Designing an antibody against the RQC P-site tRNA stabilizing factor

A tryptophan in a loop is the most distinctive residue of this site on the bacterial RQC P-site tRNA stabilizing factor. The binder is an antibody Fv with a heavy chain (HC) and a light chain (LC). Nothing here is measured: all structures and binding effects come from computer prediction.

Target sequence: MRLDKFLQLTGLIKRRTLAKELCDAGRVKVNGKVAKPATEIRVGDLIEGEVGWERWEVRVLQIPKGSVPSNRRSEFVEVIRQERISLWEEI

Starting Fv: VH: QVQLVESGGGVVQPGRSLRLSCASSGFTFNNGIMHWVRQPPGKGLEWVAFITYDGGNAYYSDSVKGRFTISRDNSKNTVYLQMNSLRAEDTALYYCARETGGFFYSTGFKYWGQGTLVTVSS VL: EIVLTQSPSSLSASVQDRVTITCRASQVIFDFLAWFQQKPGKAPKLLIYAAYDLQSGVPSRFRGSGSGTDFTLTISSLQPEDFATYYCQQNYSPHITFGGGTKVDIK

The predicted pose of the binder on its target:
């Protein structure tokens, strides 16, 4: 499944067009490498995002067949890390 | 139903300190981000600070950095703004606001209090 | 710091007019833009988040559009209750900023 579609279906990124823009801006990595919107996503992949002021990392548990309700998202991704950008030295 | 109630505003002289509180209720599940936003009389909105749901990170506008401290006590559902070295330009109505969201999305500053007035005058 | 420039700063309009307010960001903020309505003596009210999404309970005559740096709030048929000040706000950066506001007055 394409990365941009996976991000949208799982709700990690709200819109597919936003997912494409963020990928093209270098804000999304798959297995440590900056990913393109068309990057193929497989079970076990690590996806990292820096979107706005959040930094997150998830593991792919399964590939969705359609849109994933928010209460079932944990069946498809495991949250490894989620953090805000640290501030004491940053503005 | 979600309620936010600010308190602790008043009239103070420049250079003094003041502590604002924002008590919240009606949250079934609270992972929201809490903000302070101020509005000088007759002027626009100015963001002041936010604190993350766990209190682990705080951000400040340049106009208040080093003078104001935001903090959070989740056992009391309360956010505080410690305001030190107050200046005339800090005179404003201070709102607290709750930013809601999904897992990785903001759904905006959905809930606001009525504000507490801070007047800094000599 | 991401500067948001609202245009116009004020306008006068009649009931049932189409009103358009613009917000321009000093850098790309994707769709990380919200619109607020504020009436005198009241807290701001969220109208639109994520540039396009109508907050629950907000009338469908309000519409957000744009992306990247240029955003628009449109009121398709102005109602008496819509006379207020409107603010855009970005949350792309941890340094949250608001636009300067657009006051919509009755003509």
């Amino acid at each position: 499944m394409r990365l941009d579609k996976f991000l949208q279906l799982t709700g990690l990124i709200k819109r597919r067009t936003l997912a494409k823009e963020l990928c093209d801006a270098g804000r999304v990595k798959v297995n440590g490498k900056v990913a393109k919107p068309a990057t193929e996503i497989r079970v076990g992949d690590l996806i990292e995002g820096e979107v706005g002021w959040e930094r997150w990392e998830v593991r792919v548990l399964q590939i969705p067949k359609g849109s994933v309700p928010s209460n079932r998202r944990s069946e498809f991704v495991e949250v490894i890390r989620q953090e805000r950008i640290s501030l004491w030295e940053e503005i | 139903q979600v309620q936010l109630v600010e308190s602790g505003g008043g009239v103070v002289q420049p250079g003094r300190s003041l502590r604002l509180s924002c008590a919240s209720s009606g949250f079934t599940f609270n992972n929201g981000i809490m903000h302070w936003v101020r509005q000088p009389p007759g002027k626009g909105l100015e963001w002041v600070a936010f604190i993350t749901y766990d209190g682990g990170n705080a951000y400040y506008s340049d106009s208040v950095k080093g003078r104001f401290t935001i903090s959070r006590d989740n056992s009391k559902n309360t956010v505080y703004l410690q305001m030190n070295s107050l200046r005339a330009e800090d005179t404003a109505l201070y709102y607290c606001a709750r930013e809601t969201g999904g897992f990785f999305y903001s759904t905006g500053f959905k809930y606001w209090g009525q504000g507490t007035l801070v007047t800094v005058s000599s | 710091e991401i500067v948001l420039t609202q245009s116009p700063s004020s306008l006068s309009a009649s009931v049932q007019d189409r009103v358009t307010i613009t917000c321009r960001a000093s850098q790309v903020i994707f769709d990380f833009l919200a619109w607020f309505q504020q009436k005198p003596g009241k807290a701001p009210k969220l109208l639109i988040y994520a540039a396009y999404d109508l907050q629950s309970g907000v009338p469908s005559r309000f519409r957000g559009s744009g992306s990247g740096t240029d955003f628009t709030l449109t009121i398709s048929s102005l109602q008496p209750e819509d006379f207020a000040t409107y603010y855009c706000q970005q949350n792309y950066s941890p340094h949250i900023t608001f636009g300067g506001g657009t006051k919509v007055d009755i003509k």

Numbering is sequential along each chain. Binder residues carry HC or LC, and all others belong to the target. At the start, the tryptophan, Trp53, lies against HC Ile33, HC Phe50 and LC Pro94. Each trial mutates the best design so far, called the parent.

1. LC Asp31 forms a salt bridge with Arg15 and rests on Leu18, while framework residue LC Tyr49 grazes Lys14. Do LC D31K and LC Y49K together help predicted binding, hurt it, or leave it unchanged? They hurt it badly. The variant cannot be placed reliably on the target. Both new lysines would face positive residues, so repulsion and the loss of the salt bridge are likely causes.

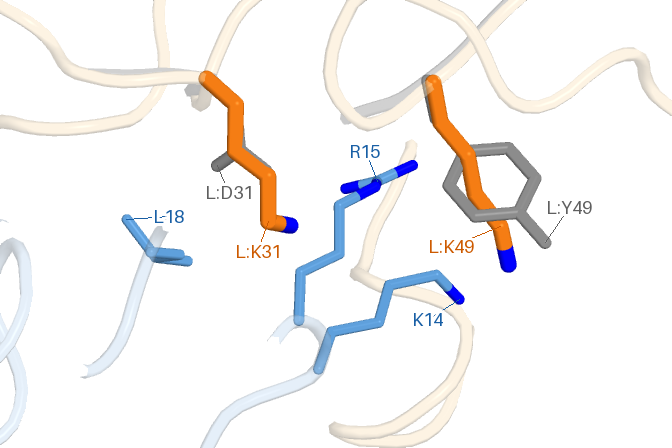
LC D31K and LC Y49K laid onto the parent's pose, with old side chains gray, new ones orange, and target Lys14, Arg15 and Leu18 blue. Only one of the repeated predictions is pictured each time, with dashes for its possible hydrogen bonds; only those that persist from model to model count as bonds in the text.

2. HC Tyr105 in CDR-H3 lies against Lys14, and LC Ile96 in CDR-L3 makes no lasting contact. Is modelled binding tighter or looser after HC Y105E and LC I96Y? Tighter, and this becomes the parent. LC Tyr96 hydrogen-bonds to Trp53, HC Glu105 only brushes Ser70, and HC Phe103 trades Arg73 and Val79 for Glu54, Gln82 and Glu83. The new bond may help, as may an acid near basic residues, but neither mutation is tested alone.

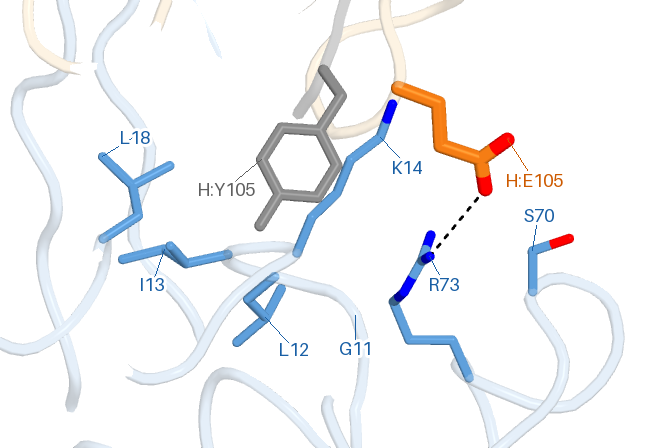
HC Y105E, with Lys14, Ser70 and Arg73.

3. HC Phe104 nestles against Leu12, Trp56 and Arg73, and LC Tyr52 in CDR-L2 leans on Arg15. Is the variant with HC F104Y and LC Y52P predicted to be a stronger or weaker binder than the parent? Far weaker. No dependable binding position emerges. The added hydroxyl may suit its largely nonpolar surroundings poorly, or proline may distort CDR-L2.

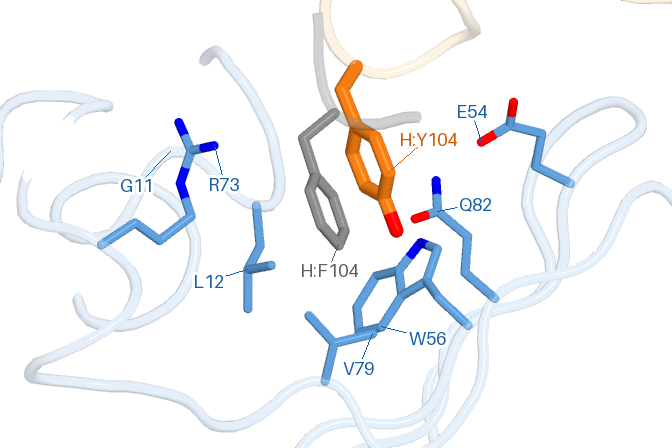
HC F104Y, with Leu12, Trp56 and Arg73.

4. LC Tyr92 in CDR-L3 hydrogen-bonds to Arg27 and covers Gly52. Does LC Y92W render the Fv less effective at binding in the prediction? No, more effective, and the mutation is kept. LC Trp92 spreads across Leu22, Arg27, Val51 and Gly52. Its larger ring probably buries enough surface to outweigh the loss of that hydrogen bond and another between LC Ser67 and Glu21.

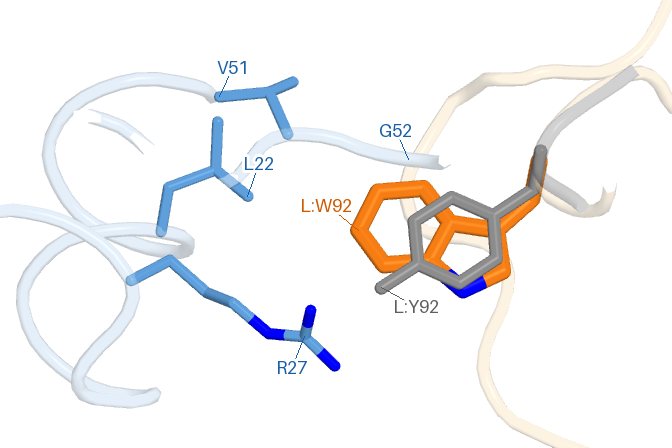
LC Y92W, with Leu22, Arg27, Val51 and Gly52.

5. HC Gly102 just reaches Arg84, and LC Tyr96 now presses against Trp53. How do HC G102S and LC Y96Q rate for predicted binding: helpful, harmful or neutral? Harmful. The glutamine only skims Trp53, the serine finds no steady partner, and HC Phe103 leaves Arg84. Losing a ring beside Trp53 is a plausible cost, though CDR-H3 may also need glycine's flexibility.

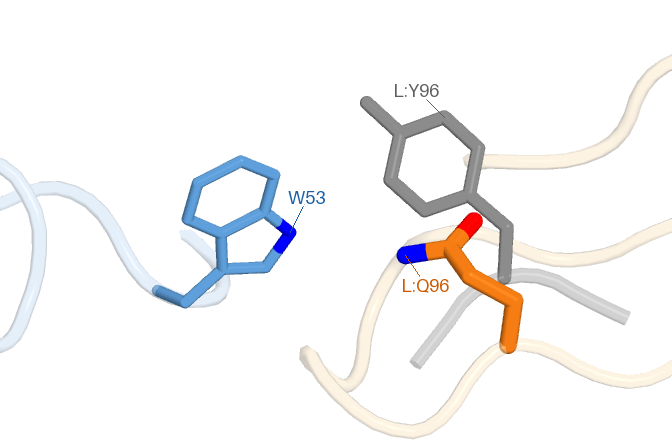
LC Y96Q, with Trp53.

6. HC Phe50 flanks Trp53, which LC Ser93 grazes; HC Phe104 meets Leu12, Trp56 and Arg73, and HC Ser106 brushes Lys14. Is computed binding tighter or looser after HC F50S, HC F104R, HC S106D and LC S93T? Much looser. The Fv shifts and HC Ser50 falls short of Trp53. HC Arg104 pairs with Glu54, HC Asp106 pairs with Lys14, and LC Thr93 makes a backbone hydrogen bond with Trp53, but these polar links apparently cannot replace the aromatic packing.

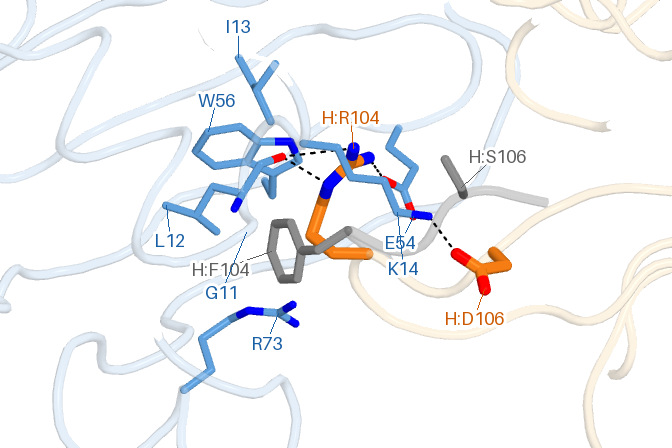
HC F104R and HC S106D, with Leu12, Lys14, Glu54 and Trp56.

7. HC Phe103 lies along Glu54, Gln82, Glu83 and Arg84, while LC Phe30 in CDR-L1 covers Leu18, Glu21, Leu22 and Ala25 on a helix. Do HC F103L and LC F30K give a stronger or weaker predicted binder? A far weaker one. Its placement is too uncertain to read contacts from. Lysine seems ill suited to that mostly hydrophobic helix face, though the leucine may share the blame.

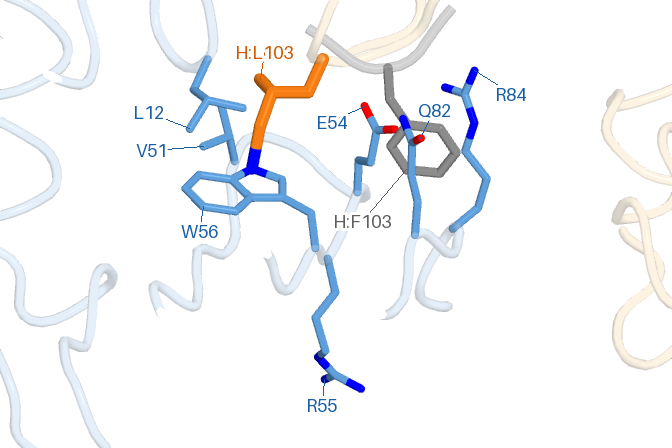
HC F103L, with Glu54, Gln82 and Arg84.

8. HC Ala58 has no steady partner, HC Phe103 lies along Glu54 and Gln82 to Arg84, and Trp53 meets LC Pro94 closely and LC Asn91 faintly. Do HC A58K, HC F103P, LC N91Y and LC P94A make modelled binding less effective? Yes, less effective. HC Pro103 merely grazes Arg73 and Gln82, the lysine and tyrosine add little contact, and LC Ala94 stays against Trp53. The missing phenyl ring is a reasonable suspect.

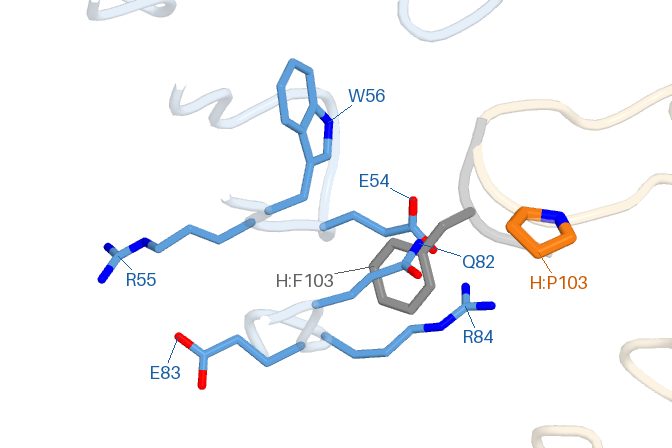
HC F103P, with Glu54, Gln82, Glu83 and Arg84.

9. LC Pro94 in CDR-L3 sits against Trp53. Does LC P94A alone help predicted binding, hurt it, or prove neutral? It is about neutral, so the parent stays. Alanine keeps the contact, LC Trp92 gains a backbone hydrogen bond with Trp53, and HC Thr52 meets Arg84, without clear net benefit. Either small nonpolar residue seems to serve.

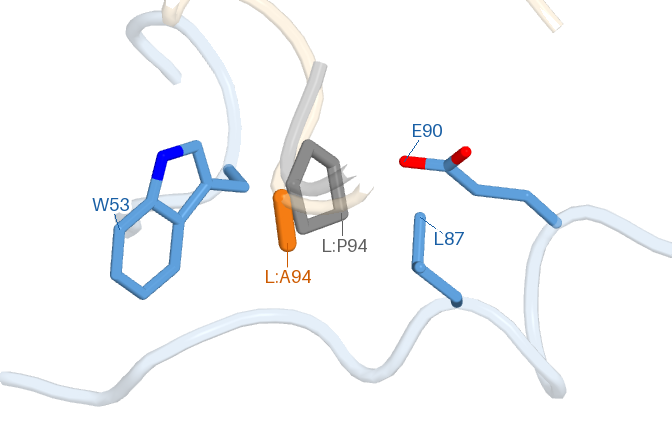
LC P94A, with Trp53, Leu87 and Glu90.

10. In the current parent, HC Glu105 forms a salt bridge with Arg73. Is binding expected to be tighter or looser after HC E105M? Looser. Methionine only brushes Lys14, the Fv shifts, and HC Phe103 leaves Glu54 and Glu83. Methionine is similar in length but uncharged, which suggests that negative charge matters between Lys14 and Arg73.

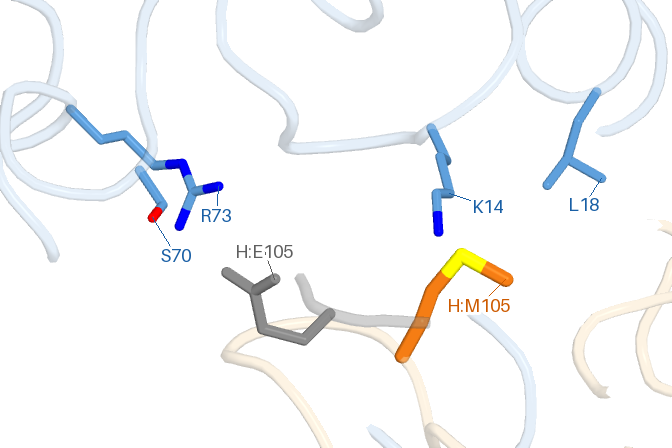
HC E105M, with Lys14, Ser70 and Arg73.

11. LC Phe32 rests on Val51 and LC Pro94 on Trp53; LC Asp53 pairs with Lys14, which LC Tyr49 grazes. Is the variant with LC F32D, LC Y49E, LC D53E and LC P94F a stronger or weaker binder in the prediction? Far weaker. No trustworthy arrangement is found. An acid against nonpolar Val51 or a bulky ring crowding Trp53 could be responsible.

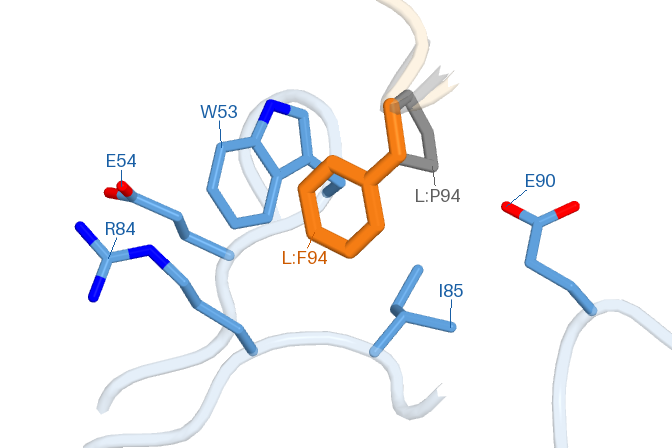
LC P94F laid onto the parent's pose, with Trp53, Glu54 and Arg84.

12. HC Tyr53 makes no stable contact, HC Glu105 pairs with Arg73, LC Tyr52 leans on Arg15, and LC Pro94 adjoins Trp53. Do HC Y53H, HC E105D, LC Y52S and LC P94A render predicted binding less effective? Yes, they do. Aspartate preserves the salt bridge, alanine retains its packing, and histidine finds no partner. Serine scarcely reaches Arg15, so losing the tyrosine ring there may be the cost.

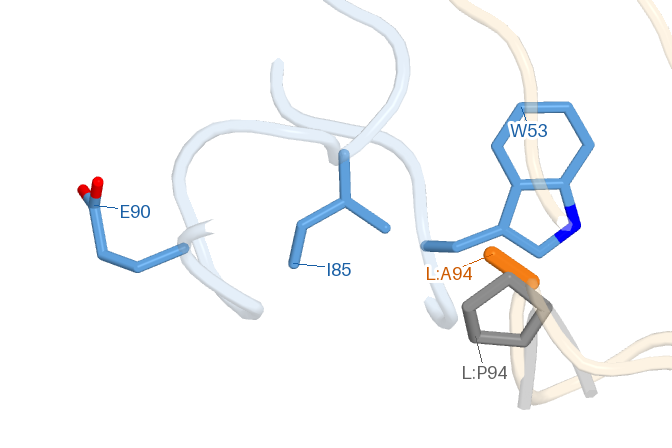
LC P94A, with Trp53, Ile85 and Glu90.

13. HC Phe104 in CDR-H3 sits among Leu12, Trp56 and Arg73. How does HC F104R alone rate for computed binding: helpful, harmful or neutral? Very harmful. Arginine still contacts Leu12 and Trp56, adding a hydrogen bond to the Leu12 backbone and a salt bridge with Glu54, but HC Phe103 loses Glu83 and Arg84. Burying a charge in this hydrophobic spot probably costs more than the new bonds repay.

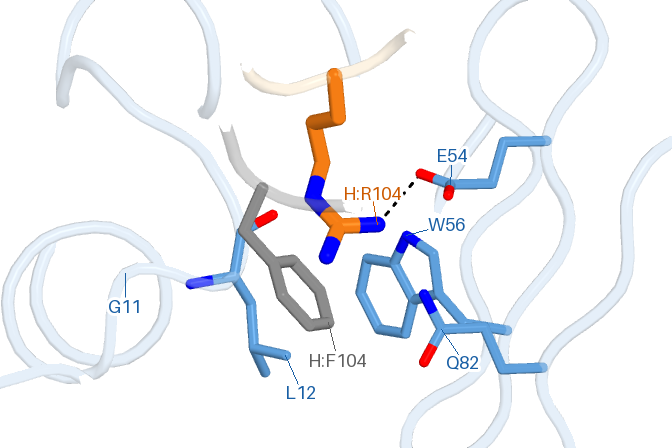
HC F104R, with the parent laid onto the new pose beside Leu12, Glu54 and Trp56.

14. HC Tyr59 in CDR-H2 bonds to the Ile85 backbone and rests on Glu90. HC Gly101 and HC Ser106 graze Arg84 and Lys14 respectively, and LC Pro94 adjoins Trp53. Is predicted binding tighter or looser after HC Y59R, HC G101Y, HC S106L and LC P94A? Tighter, and all are carried forward. HC Arg59 forms a salt bridge with Glu89, HC Tyr101 hydrogen-bonds to Glu54 and Gln82 while lying against Arg84, and HC Leu106 joins LC Ala94 on Trp53. The Fv shifts, bringing HC Phe103 onto Gly11, Leu12 and Arg73. Since LC P94A alone is neutral, the gain probably comes from among the HC mutations.

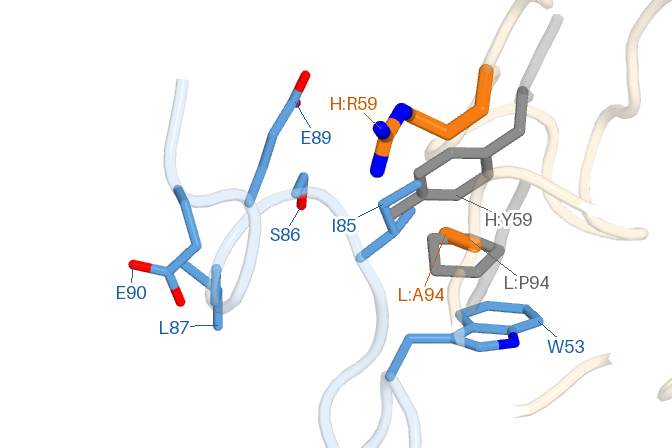
HC Y59R and LC P94A, with Trp53, Ile85, Glu89 and Glu90.

15. HC Ile33 in CDR-H1 borders Trp53, and HC Gly56 has no steady contact. HC Tyr101 engages Glu54, Gln82 and Arg84, while HC Phe103 covers Gly11, Leu12 and Arg73. Do HC I33T, HC G56K, HC Y101S and HC F103P give a stronger or weaker modelled binder? Weaker. None of the new residues does more than graze the target, and HC Arg59 loses Glu89. The smaller side chains probably leave the interface underfilled.

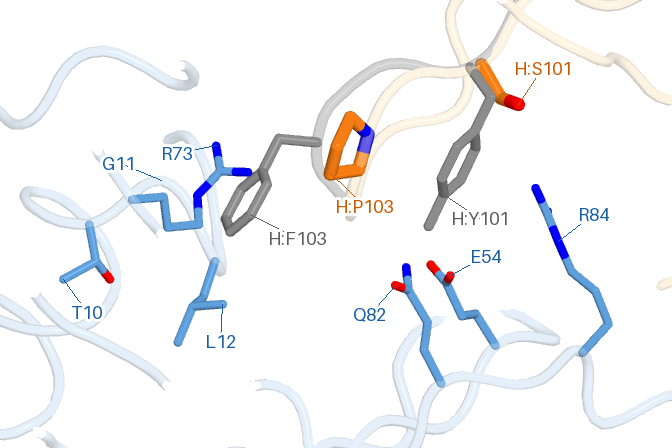
HC F103P and HC Y101S, with Leu12, Glu54, Arg73, Gln82 and Arg84.

16. HC Phe103 covers Gly11, Leu12 and Arg73, and LC Tyr52 leans on Arg15. Do HC F103P and LC Y52D make predicted binding less effective? Yes, far less. LC Asp52 gains a salt bridge with Arg15, but proline hardly reaches the target, HC Arg59 loses Glu89, and HC Tyr101 loses its bond to Gln82. Charge pairing may be a poor substitute for a ring against Arg15, though the proline confounds that reading.

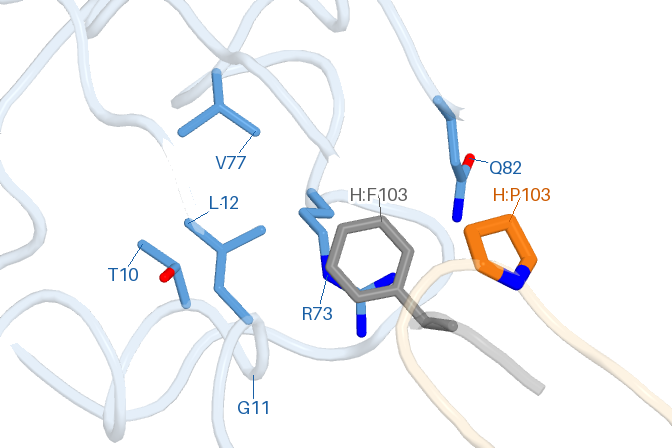
HC F103P, with Gly11, Leu12, Arg73 and Gln82.

17. HC Arg59 pairs with Glu89, and HC Phe103 rests on Gly11, Leu12 and Arg73. Are HC R59Y and HC F103P expected to help binding, hurt it, or be neutral? They hurt. The restored tyrosine lies against Ser86, and proline makes a backbone hydrogen bond with Gln82. These contacts seem not to make up for the lost salt bridge and ring.

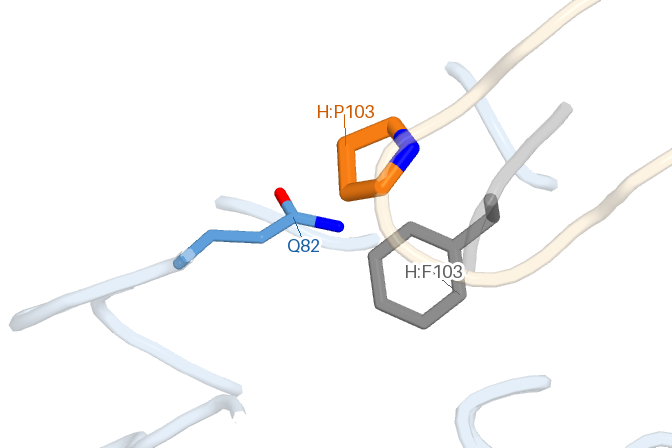
HC F103P, with the parent laid onto the new pose beside Gln82.

18. HC Asn57 in CDR-H2 hydrogen-bonds to the backbone and side chain of Ser86, and HC Phe103 again covers Gly11, Leu12 and Arg73. Is computed binding tighter or looser after HC N57D and HC F103P? Looser. Aspartate only brushes Arg84, proline skims Arg73 and Gln82, and HC Arg59 parts from Glu89. Either mutation could account for the decline.

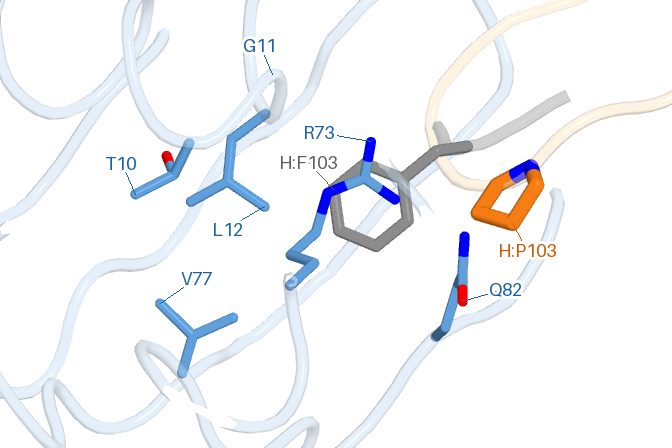
HC F103P, with Thr10, Gly11, Leu12 and Arg73.

The best design overall comes from trial 14 and is predicted to bind far better than the start, with a confidently modelled interface. It carries HC Y59R, HC G101Y, HC Y105E, HC S106L, LC Y92W, LC P94A and LC I96Y.

Final Fv: VH: QVQLVESGGGVVQPGRSLRLSCASSGFTFNNGIMHWVRQPPGKGLEWVAFITYDGGNARYSDSVKGRFTISRDNSKNTVYLQMNSLRAEDTALYYCARETYGFFELTGFKYWGQGTLVTVSS VL: EIVLTQSPSSLSASVQDRVTITCRASQVIFDFLAWFQQKPGKAPKLLIYAAYDLQSGVPSRFRGSGSGTDFTLTISSLQPEDFATYYCQQNWSAHYTFGGGTKVDIK

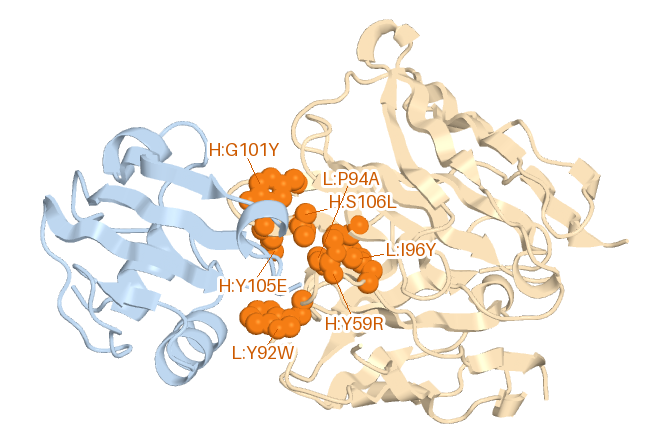
The whole final complex, with the target pale blue, the binder pale orange, and side chains that differ from the start as orange spheres.

The predictions favor enclosing Trp53 in nonpolar and aromatic side chains: HC Ile33, HC Phe50, HC Leu106, LC Tyr96, and alanine or proline at LC 94. Single mutations give the clearest support for a broad ring at LC 92, phenylalanine at HC 104 against Leu12 and Trp56, and glutamate at HC 105, which pairs with Arg73 or, in the final design, Lys14.

Grouped mutations suggest, less firmly, keeping rings at LC 30 on the helix, LC 32 on Val51, LC 52 on Arg15 and HC 103 beside Leu12. Polar partners appear useful too: HC Tyr101 for Glu54 and Gln82, HC Asn57 for Ser86, and HC Arg59 for Glu89.

The predictions disfavor lysines facing Lys14 and Arg15, and every combination tried with proline at HC 103. Above all, they disfavor trading the phenylalanines on hydrophobic patches for charged residues, even when the exchange creates a salt bridge.